The target is a PIN domain-containing protein from Candidatus Lokiarchaeota archaeon: MKLLIDTCTWLKLEMLNEDKLFDPLKIYDWMAIEITHQVLKELEYYNCKSIKEEKTKINPIENKRIYKNALGLNFDEADASILSFGRKSKSYIIVSEDGALLEYARINNFTALQLIDLFRIYFQKGLIESRKLYHLVKYLRKKKNITKRKRKEILEYREKSQLF

The starting binder is a nanobody (VHH) of 122 residues: QVQLVETGGGLVQAGGSLRLSCAASGNSISKYDMGWYRQAPGKQRELVAAILPTGVTIYADSVQGRFTISRDNAKNAVYLQMNSLTPEDTAVYFCNAFYIDDDDYDGPYVYWGQGTQVTVSS

Predicted structure:
Amino acid sequence: MKLLIDTCTWLKLEMLNEDKLFDPLKIYDWMAIEITHQVLKELEYYNCKSIKEEKTKINPIENKRIYKNALGLNFDEADASILSFGRKSKSYIIVSEDGALLEYARINNFTALQLIDLFRIYFQKGLIESRKLYHLVKYLRKKKNITKRKRKEILEYREKSQLF
Amino acid sequence: QVQLVETGGGLVQAGGSLRLSCAASGNSISKYDMGWYRQAPGKQRELVAAILPTGVTIYADSVQGRFTISRDNAKNAVYLQMNSLTPEDTAVYFCNAFYIDDDDYDGPYVYWGQGTQVTVSS
């Protein structure tokens, strides 16, 4: 089993790291981590630092029919590329924070999780402690509706201000 | 509160199969992450398999393709089908129920069964 992680999830992991709540390197402690070329292109555009490219496999589009159908439903190329793996549910778990992507996955019986689901599993596996899980749940509750527009605003502000 | 009782453990030869059952009482398991854990002598308890309320299943690498977790919310039960057993599968197997309230965090609610022994002989 492998985790296929979309752009918005990587950006949220970066926010957790900036607030010192979760080290993104720890996401690699369970399953193999993968993305698509289209997700990588977005991560480069946003200058995302949470991903460890040397530990992450980069995939081409899997199912071209699903990809094109998702584009026709107004998913962008990165989201459509993630969804193109949806019929490989015995090999891939999609990880997303995007409500539209998650709803499409649910309707089509694709295997998908949110970060909060991963953190619950990490707690049960003993990879994080109960107090850490409590803080992560509280943080994600406050931030649960970040849109792509809001993400762009946050990243543009950080680039202009050099907030490091 | 949830009470969990495991059954189906025992002695089996390598290559054999067992089916574990976990009966839940006190509350419906429909909202719970349900799981099977195991603990071998001298080792820490480890996750074997989990099944989320959505039906999503997660397996440890060591059991992937050999073990199958399932749930039956109508019977308030969880099952573990174990095939192609090896001596390394010898452990006490525990049923687990886990819940965290996203709206009003009151802590994780974690419940354990008493465990059932599985012994795989060579």

The site is largely helical. The binder's CDR2 lies against target Trp30, Leu113, Asp117 and Ile121, CDR1 reaches target Arg120, and the framework meets target Gln124 and Lys125. CDR3 covers target Phe123, Leu133, Tyr134 and Val137 and extends to Arg141.

Numbering runs sequentially along each chain and follows no antibody scheme. All structures and binding effects here are computed, not measured. Each design mutates the parent, meaning the best binder so far.

## Design 1

Binder Asn96, in CDR3, grazes target Gln124. Is the Asn96Thr variant likely to gain or lose affinity?

Result: It is predicted to gain affinity, and Asn96Thr joins the parent. Thr96 has no lasting contact with the target, so the contacts do not explain the gain.

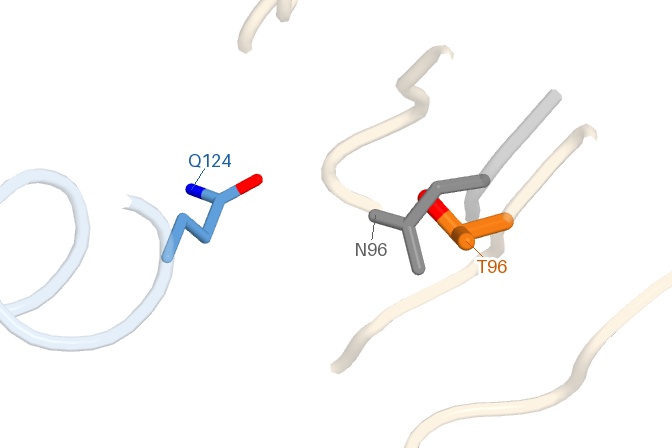
Asn96Thr beside target Gln124, with the old side chain gray, the new one orange and the target blue. Here and below, any dashes link polar atoms that lie close in one sampled model; the discussion ignores those that don't recur across predictions.

## Design 2

In CDR2, binder Val56 rests on target Leu113, and Ile58 on target Ile121. In CDR3, Ile100 meets target Arg120, Leu133 and Val137, and Tyr105 meets target Tyr134. Would Val56Leu, Ile58Leu, Ile100His and Tyr105His make a stronger or weaker binder?

Result: Much weaker, by prediction, so the parent stays. The variant cannot be placed reliably on the target. A polar histidine may suit target Leu133 and Val137 poorly, but no mutation is isolated.

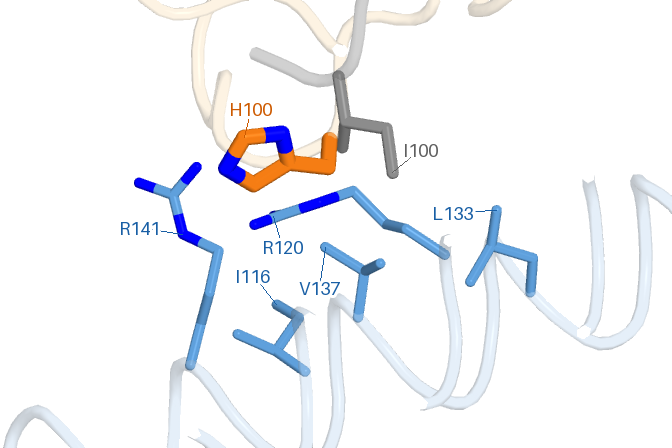
Ile100His among target Arg120, Leu133 and Val137.

## Design 3

Binder Val56 touches target Leu113, while Pro108 in CDR3 lies against target Phe123, Ser130 and Leu133. Do Val56Arg and Pro108Asp improve affinity?

Result: No, predicted affinity drops sharply, and no dependable binding geometry emerges. Both mutations put a charge beside nonpolar target residues, where shedding water is probably costly.

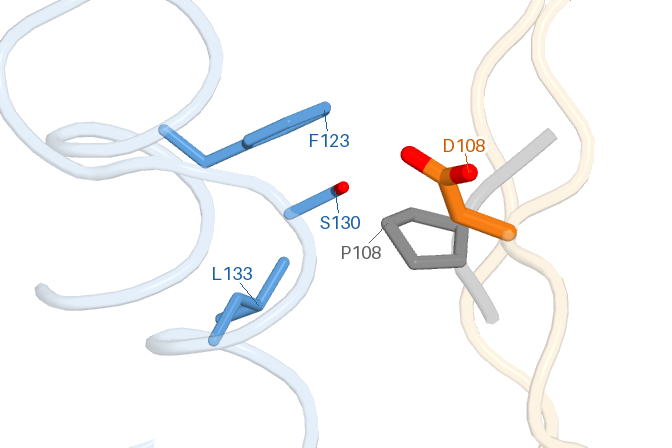
Pro108Asp, overlaid on the parent's pose, near target Phe123, Ser130 and Leu133.

## Design 4

Binder Ala50 in CDR2 skims target Gln124, and Phe98 in CDR3 nestles among target Arg120, Phe123, Gln124 and Leu133. Is affinity likely to rise or fall with Ala50Trp and Phe98Tyr?

Result: It is predicted to fall steeply. Trp50 presses on target Gln124, while Tyr98 keeps only target Phe123 and Leu133. Target Gln124 trades its hydrogen bond with binder Asp33 for one with Tyr37, and binder Pro108 leaves target Ser130 and Leu133. The added bulk may crowd this part of the interface.

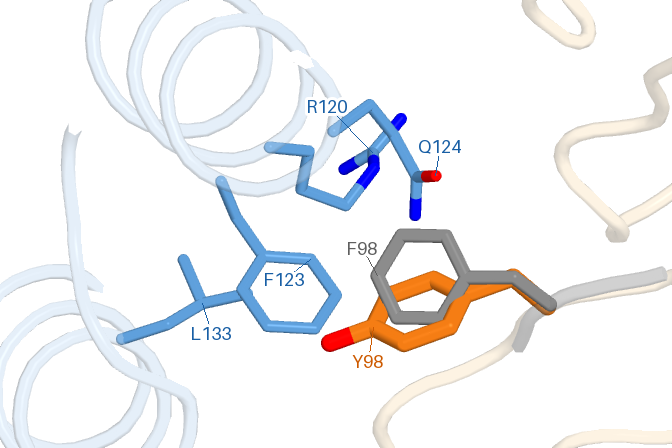
Phe98Tyr among target Arg120, Phe123, Gln124 and Leu133.

## Design 5

Binder Leu52 in CDR2 contacts target Asp117 and Ile121. In CDR3, Asp106 brushes target Tyr134, Pro108 meets target Phe123, Ser130 and Leu133, and Val110 also meets Phe123. Would Leu52Glu, Asp106Val, Pro108Asn and Val110Tyr strengthen or weaken binding?

Result: Modelled binding is far weaker, and the binder's placement is uncertain. Repulsion between Glu52 and target Asp117 is one possible cause, and losing the proline's rigidity is another.

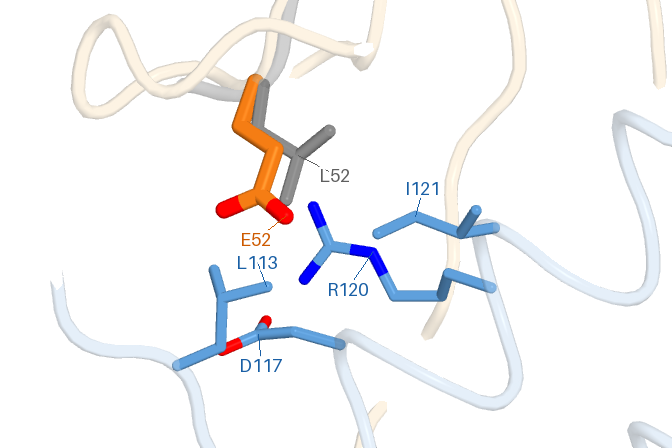
Leu52Glu, overlaid on the parent's pose, near target Asp117, Arg120 and Ile121.

## Design 6

Binder Leu52 sits against target Asp117 and Ile121. In CDR3, Asp103 grazes target Arg141, and Tyr105 leans on target Tyr134, which Gly107 just reaches. Do Leu52Phe, Asp103Leu, Tyr105Ile and Gly107Ser improve affinity?

Result: No, computed affinity drops greatly. Phe52 adds target Leu113, Ile105 and Ser107 stay by target Tyr134, and Leu103 has no stable partner. Binder Asp33 loses its hydrogen bond to target Gln124, as in Design 4, which may outweigh the added nonpolar contact.

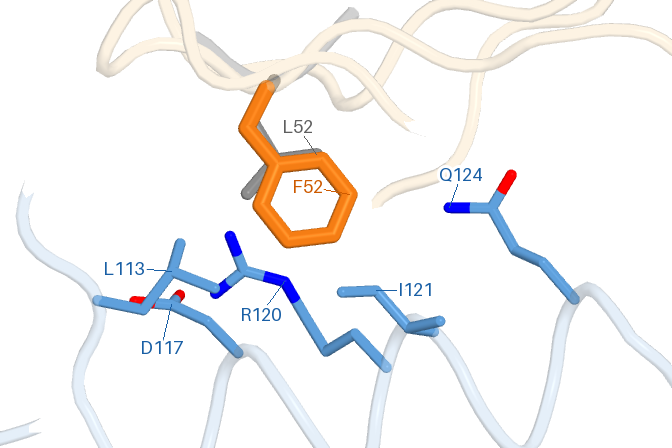
Leu52Phe near target Leu113, Asp117 and Ile121.

## Design 7

Binder Ser28, in CDR1, has no persistent target contact. Is Ser28Asn likely to gain or lose affinity?

Result: Likely neither; predicted affinity holds, and the parent stays. Asn28 is also off the interface, which probably makes this polar swap harmless. Elsewhere, binder Asp102 loses its close packing against target Arg141 at no evident cost.

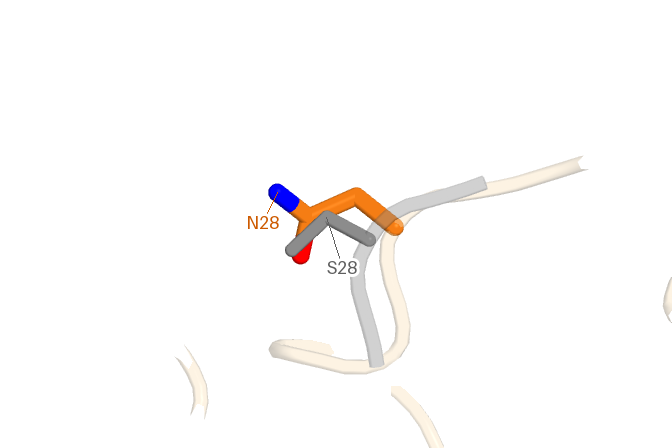
Ser28Asn, with no target residue near enough to draw.

## Design 8

Binder Asp102, in CDR3, lies against target Arg141, forming a salt bridge and a backbone hydrogen bond. Would Asp102Glu make a stronger or weaker binder?

Result: Neither; predicted binding is comparable, and the mutation is not kept. Glu102 retains the packing and salt bridge, while its backbone hydrogen bond moves to target Tyr134. Either acid seems able to serve target Arg141.

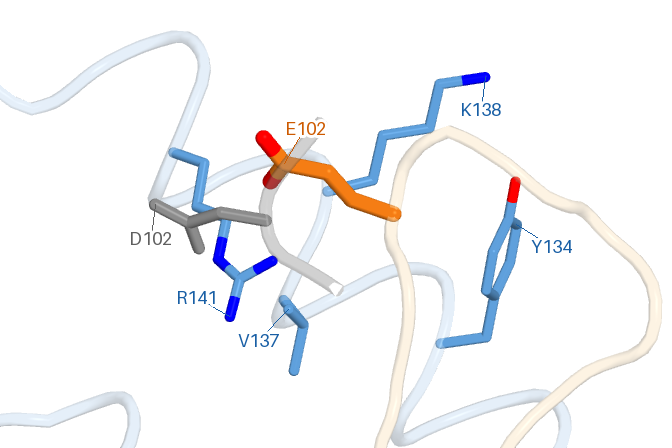
Asp102Glu near target Tyr134 and Arg141, with the parent overlaid on the new pose.

## Design 9

Binder Thr54 in CDR2 has no regular target partner. Ile100 touches target Arg120, Leu133 and Val137, Asp102 pairs with target Arg141, and Val110 meets target Phe123. Do Thr54Ala, Ile100Trp, Asp102Glu and Val110Arg improve affinity?

Result: Yes, predicted affinity improves greatly, and all four join the parent. Trp100 spans target Leu133, Tyr134 and Val137. Glu102 lies along target Leu140 and Arg141, with a backbone hydrogen bond to the arginine but no salt bridge. Ala54 skims target Thr111, Ala112 and Leu113, and Arg110 skims target Phe123 and Gln124.

Elsewhere, binder Val56 gains target Ile93, and binder Asp104 gains a backbone hydrogen bond to target Arg141. Binder Tyr37 loses its hydrogen bond to target Gln124, while Tyr105 and Pro108 leave target Tyr134 and Ser130, respectively. The broad indole plausibly covers the nonpolar helix face better than isoleucine, though the gain belongs to the group.

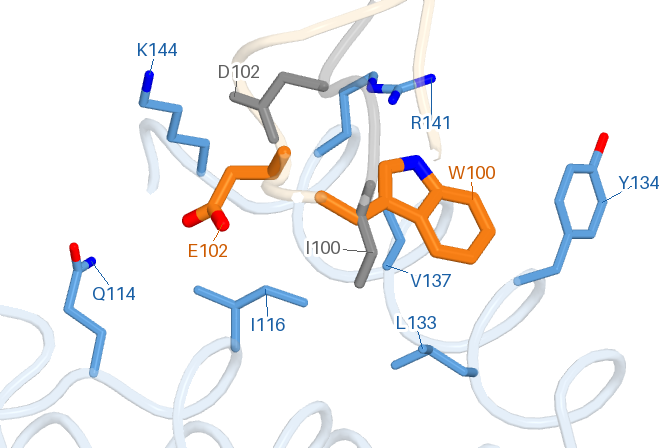
Ile100Trp and Asp102Glu near target Leu133, Tyr134, Val137 and Arg141.

## Design 10

Binder Trp100 now covers target Leu133, Tyr134 and Val137, and Glu102 meets target Leu140 and Arg141. Are the reversions Trp100Ile and Glu102Asp likely to raise or lower affinity?

Result: They are predicted to lower it sharply. Ile100 does not reach target Tyr134, although Asp102 regains its salt bridge. Binder Phe98 loses target Arg120, and Asp104 loses its bond to target Arg141. Since the two acids are comparable in Design 8, tryptophan is probably the more important of the pair.

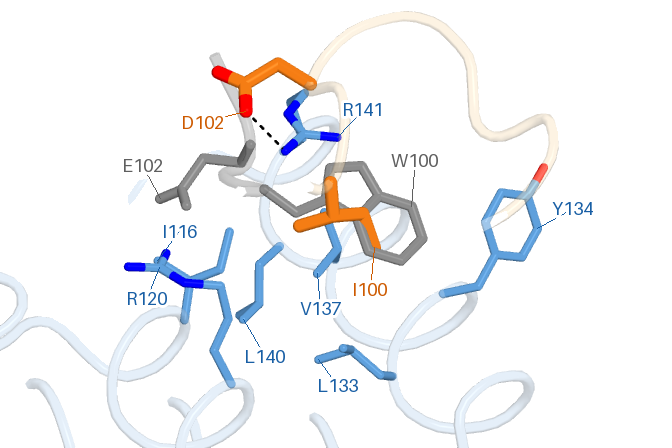
Trp100Ile and Glu102Asp near target Leu133, Tyr134, Val137 and Arg141.

## Design 11

Binder Ile58 fits against target Trp30, Ile121 and Lys125, and Phe98 against target Arg120, Phe123, Gln124 and Leu133. With Ile58Phe and Phe98Leu, is the binder stronger or weaker?

Result: Much weaker, as modelled. Phe58 trades target Trp30 for Gln124, and Leu98 loses target Arg120 and Leu133. Binder Pro108 gains target Phe123, but Asp104 loses its bond to target Arg141. Both replacements remain hydrophobic, which suggests that shape matters at one or both positions.

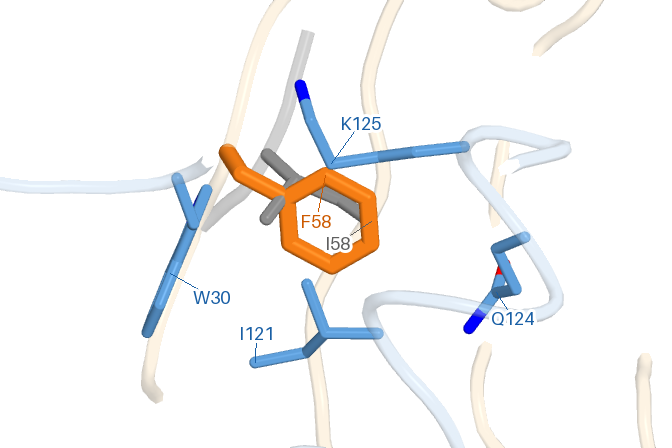
Ile58Phe among target Trp30, Ile121, Gln124 and Lys125.

## Design 12

Binder Ala50 grazes target Gln124, Leu52 touches target Asp117 and Ile121, and Phe98 contacts target Arg120, Phe123, Gln124 and Leu133. Binder Asp103 forms a salt bridge with target Lys144. Do Ala50Leu, Leu52Ile, Phe98Val and Asp103Asn improve affinity?

Result: No, predicted affinity falls a long way. Leu50 settles against target Gln124, but Ile52 loses target Ile121, and Val98 only brushes target Phe123 and Gln124. Asn103 gives up the salt bridge and grazes target Lys138. Binder Trp100 loses target Tyr134, and Asp104 its bond to target Arg141. An underfilled space at position 98 is one of several plausible causes.

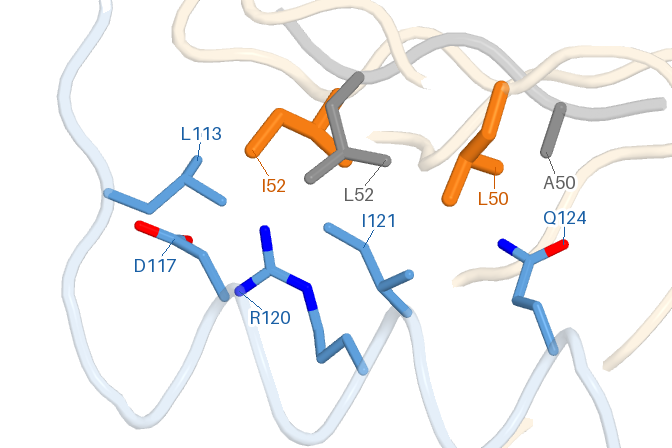
Leu52Ile and Ala50Leu near target Asp117, Ile121 and Gln124.

## Design 13

The ring of binder Phe98 is surrounded by target Arg120, Phe123, Gln124 and Leu133. Is Phe98Tyr alone likely to gain or lose affinity?

Result: A large loss is predicted. Tyr98 keeps only target Arg120 and Phe123, and binder Asp104 again loses its bond to target Arg141. The site seems matched to phenylalanine, with little tolerance for a hydroxyl and too much room for leucine or valine.

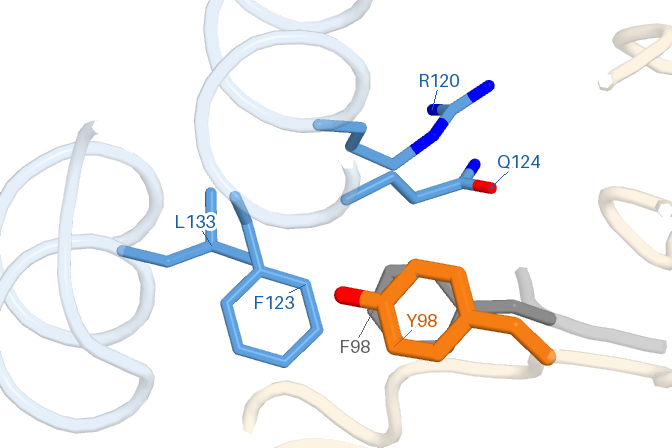
Phe98Tyr with target Arg120, Phe123, Gln124 and Leu133.

## Design 14

Binder Asp33, in CDR1, makes a salt bridge with target Arg120 and a hydrogen bond to target Gln124. Would Asp33Tyr give a stronger or weaker binder?

Result: Far weaker, by prediction, with no trustworthy placement on the target. A bulky neutral ring cannot replace the salt bridge, so the small acid probably helps anchor the binder.

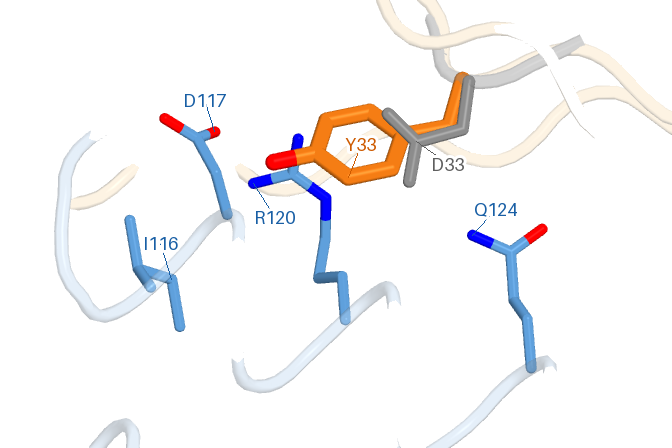
Asp33Tyr, overlaid on the parent's pose, near target Asp117, Arg120 and Gln124.

## Design 15

Neither binder Met34 in CDR1 nor Thr57 in CDR2 consistently touches the target. Do Met34Gly and Thr57Ser improve affinity?

Result: Yes, computed affinity improves, and both join the parent. Neither new residue engages the target, so the contacts leave this gain unexplained.

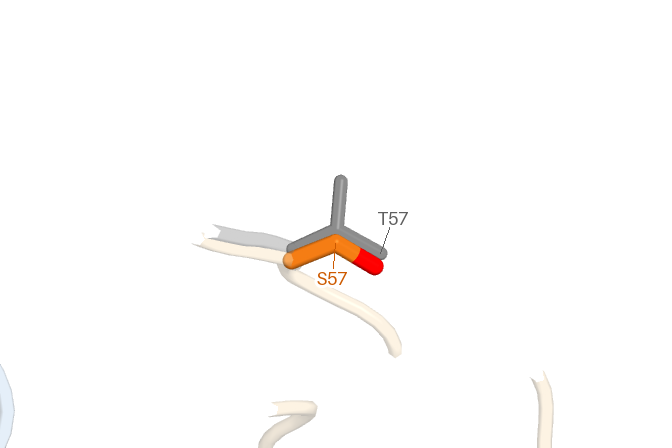
Thr57Ser, with no target residue within drawing range.

## Design 16

Binder Asp33 bonds to target Arg120 and Gln124, and Ala54 skims target Thr111, Ala112 and Leu113. Binder Ile58 meets target Trp30, Ile121 and Lys125, and its neighbour Tyr59 makes a backbone hydrogen bond to that lysine. Is affinity likely to rise or fall with Asp33His, Ala54Arg, Ile58Tyr and Tyr59Phe?

Result: It is predicted to fall heavily, and the modelled complex is too uncertain to interpret. Losing the acid at position 33 could be enough, judging by Design 14, though the other mutations may contribute.

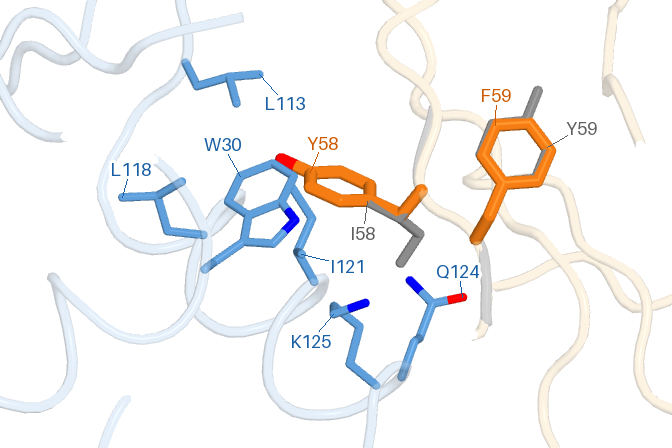
Ile58Tyr and Tyr59Phe, overlaid on the parent's pose, near target Trp30, Ile121 and Lys125.

## What the target favors

The best binder is Design 15, predicted to bind far better than the start. It carries Met34Gly, Thr54Ala, Thr57Ser, Asn96Thr, Ile100Trp, Asp102Glu and Val110Arg.

Its sequence is: QVQLVETGGGLVQAGGSLRLSCAASGNSISKYDGGWYRQAPGKQRELVAAILPAGVSIYADSVQGRFTISRDNAKNAVYLQMNSLTPEDTAVYFCTAFYWDEDDYDGPYRYWGQGTQVTVSS

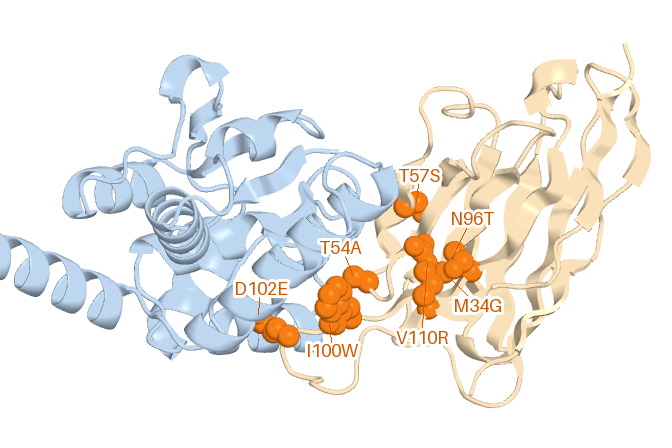
The final complex, with the target pale blue, the binder pale orange and side chains that differ from the start as orange spheres.

The predictions most clearly favor aspartate at binder position 33, facing target Arg120 and Gln124, and phenylalanine at 98, against target Phe123 and Leu133. They also appear to favor tryptophan at 100, across target Leu133, Tyr134 and Val137.

The best design keeps aliphatic residues at binder positions 52, 56 and 58, over the patch around target Leu113 and Ile121, although these are never tested singly. Its acidic stretch at 102 to 104 makes backbone hydrogen bonds to target Arg141 and a salt bridge to target Lys144, though Glu102 also sits near the like charge of target Glu97. Binder Thr96 and the Gly34 and Ser57 pair are favored for reasons the contacts do not reveal.

The predictions argue against replacing the acid at 33 or altering the ring at 98. Less certainly, since the mutations come in groups, they also disfavor bulk at 50 and charged or polar side chains at 52, 56, 100 and 108.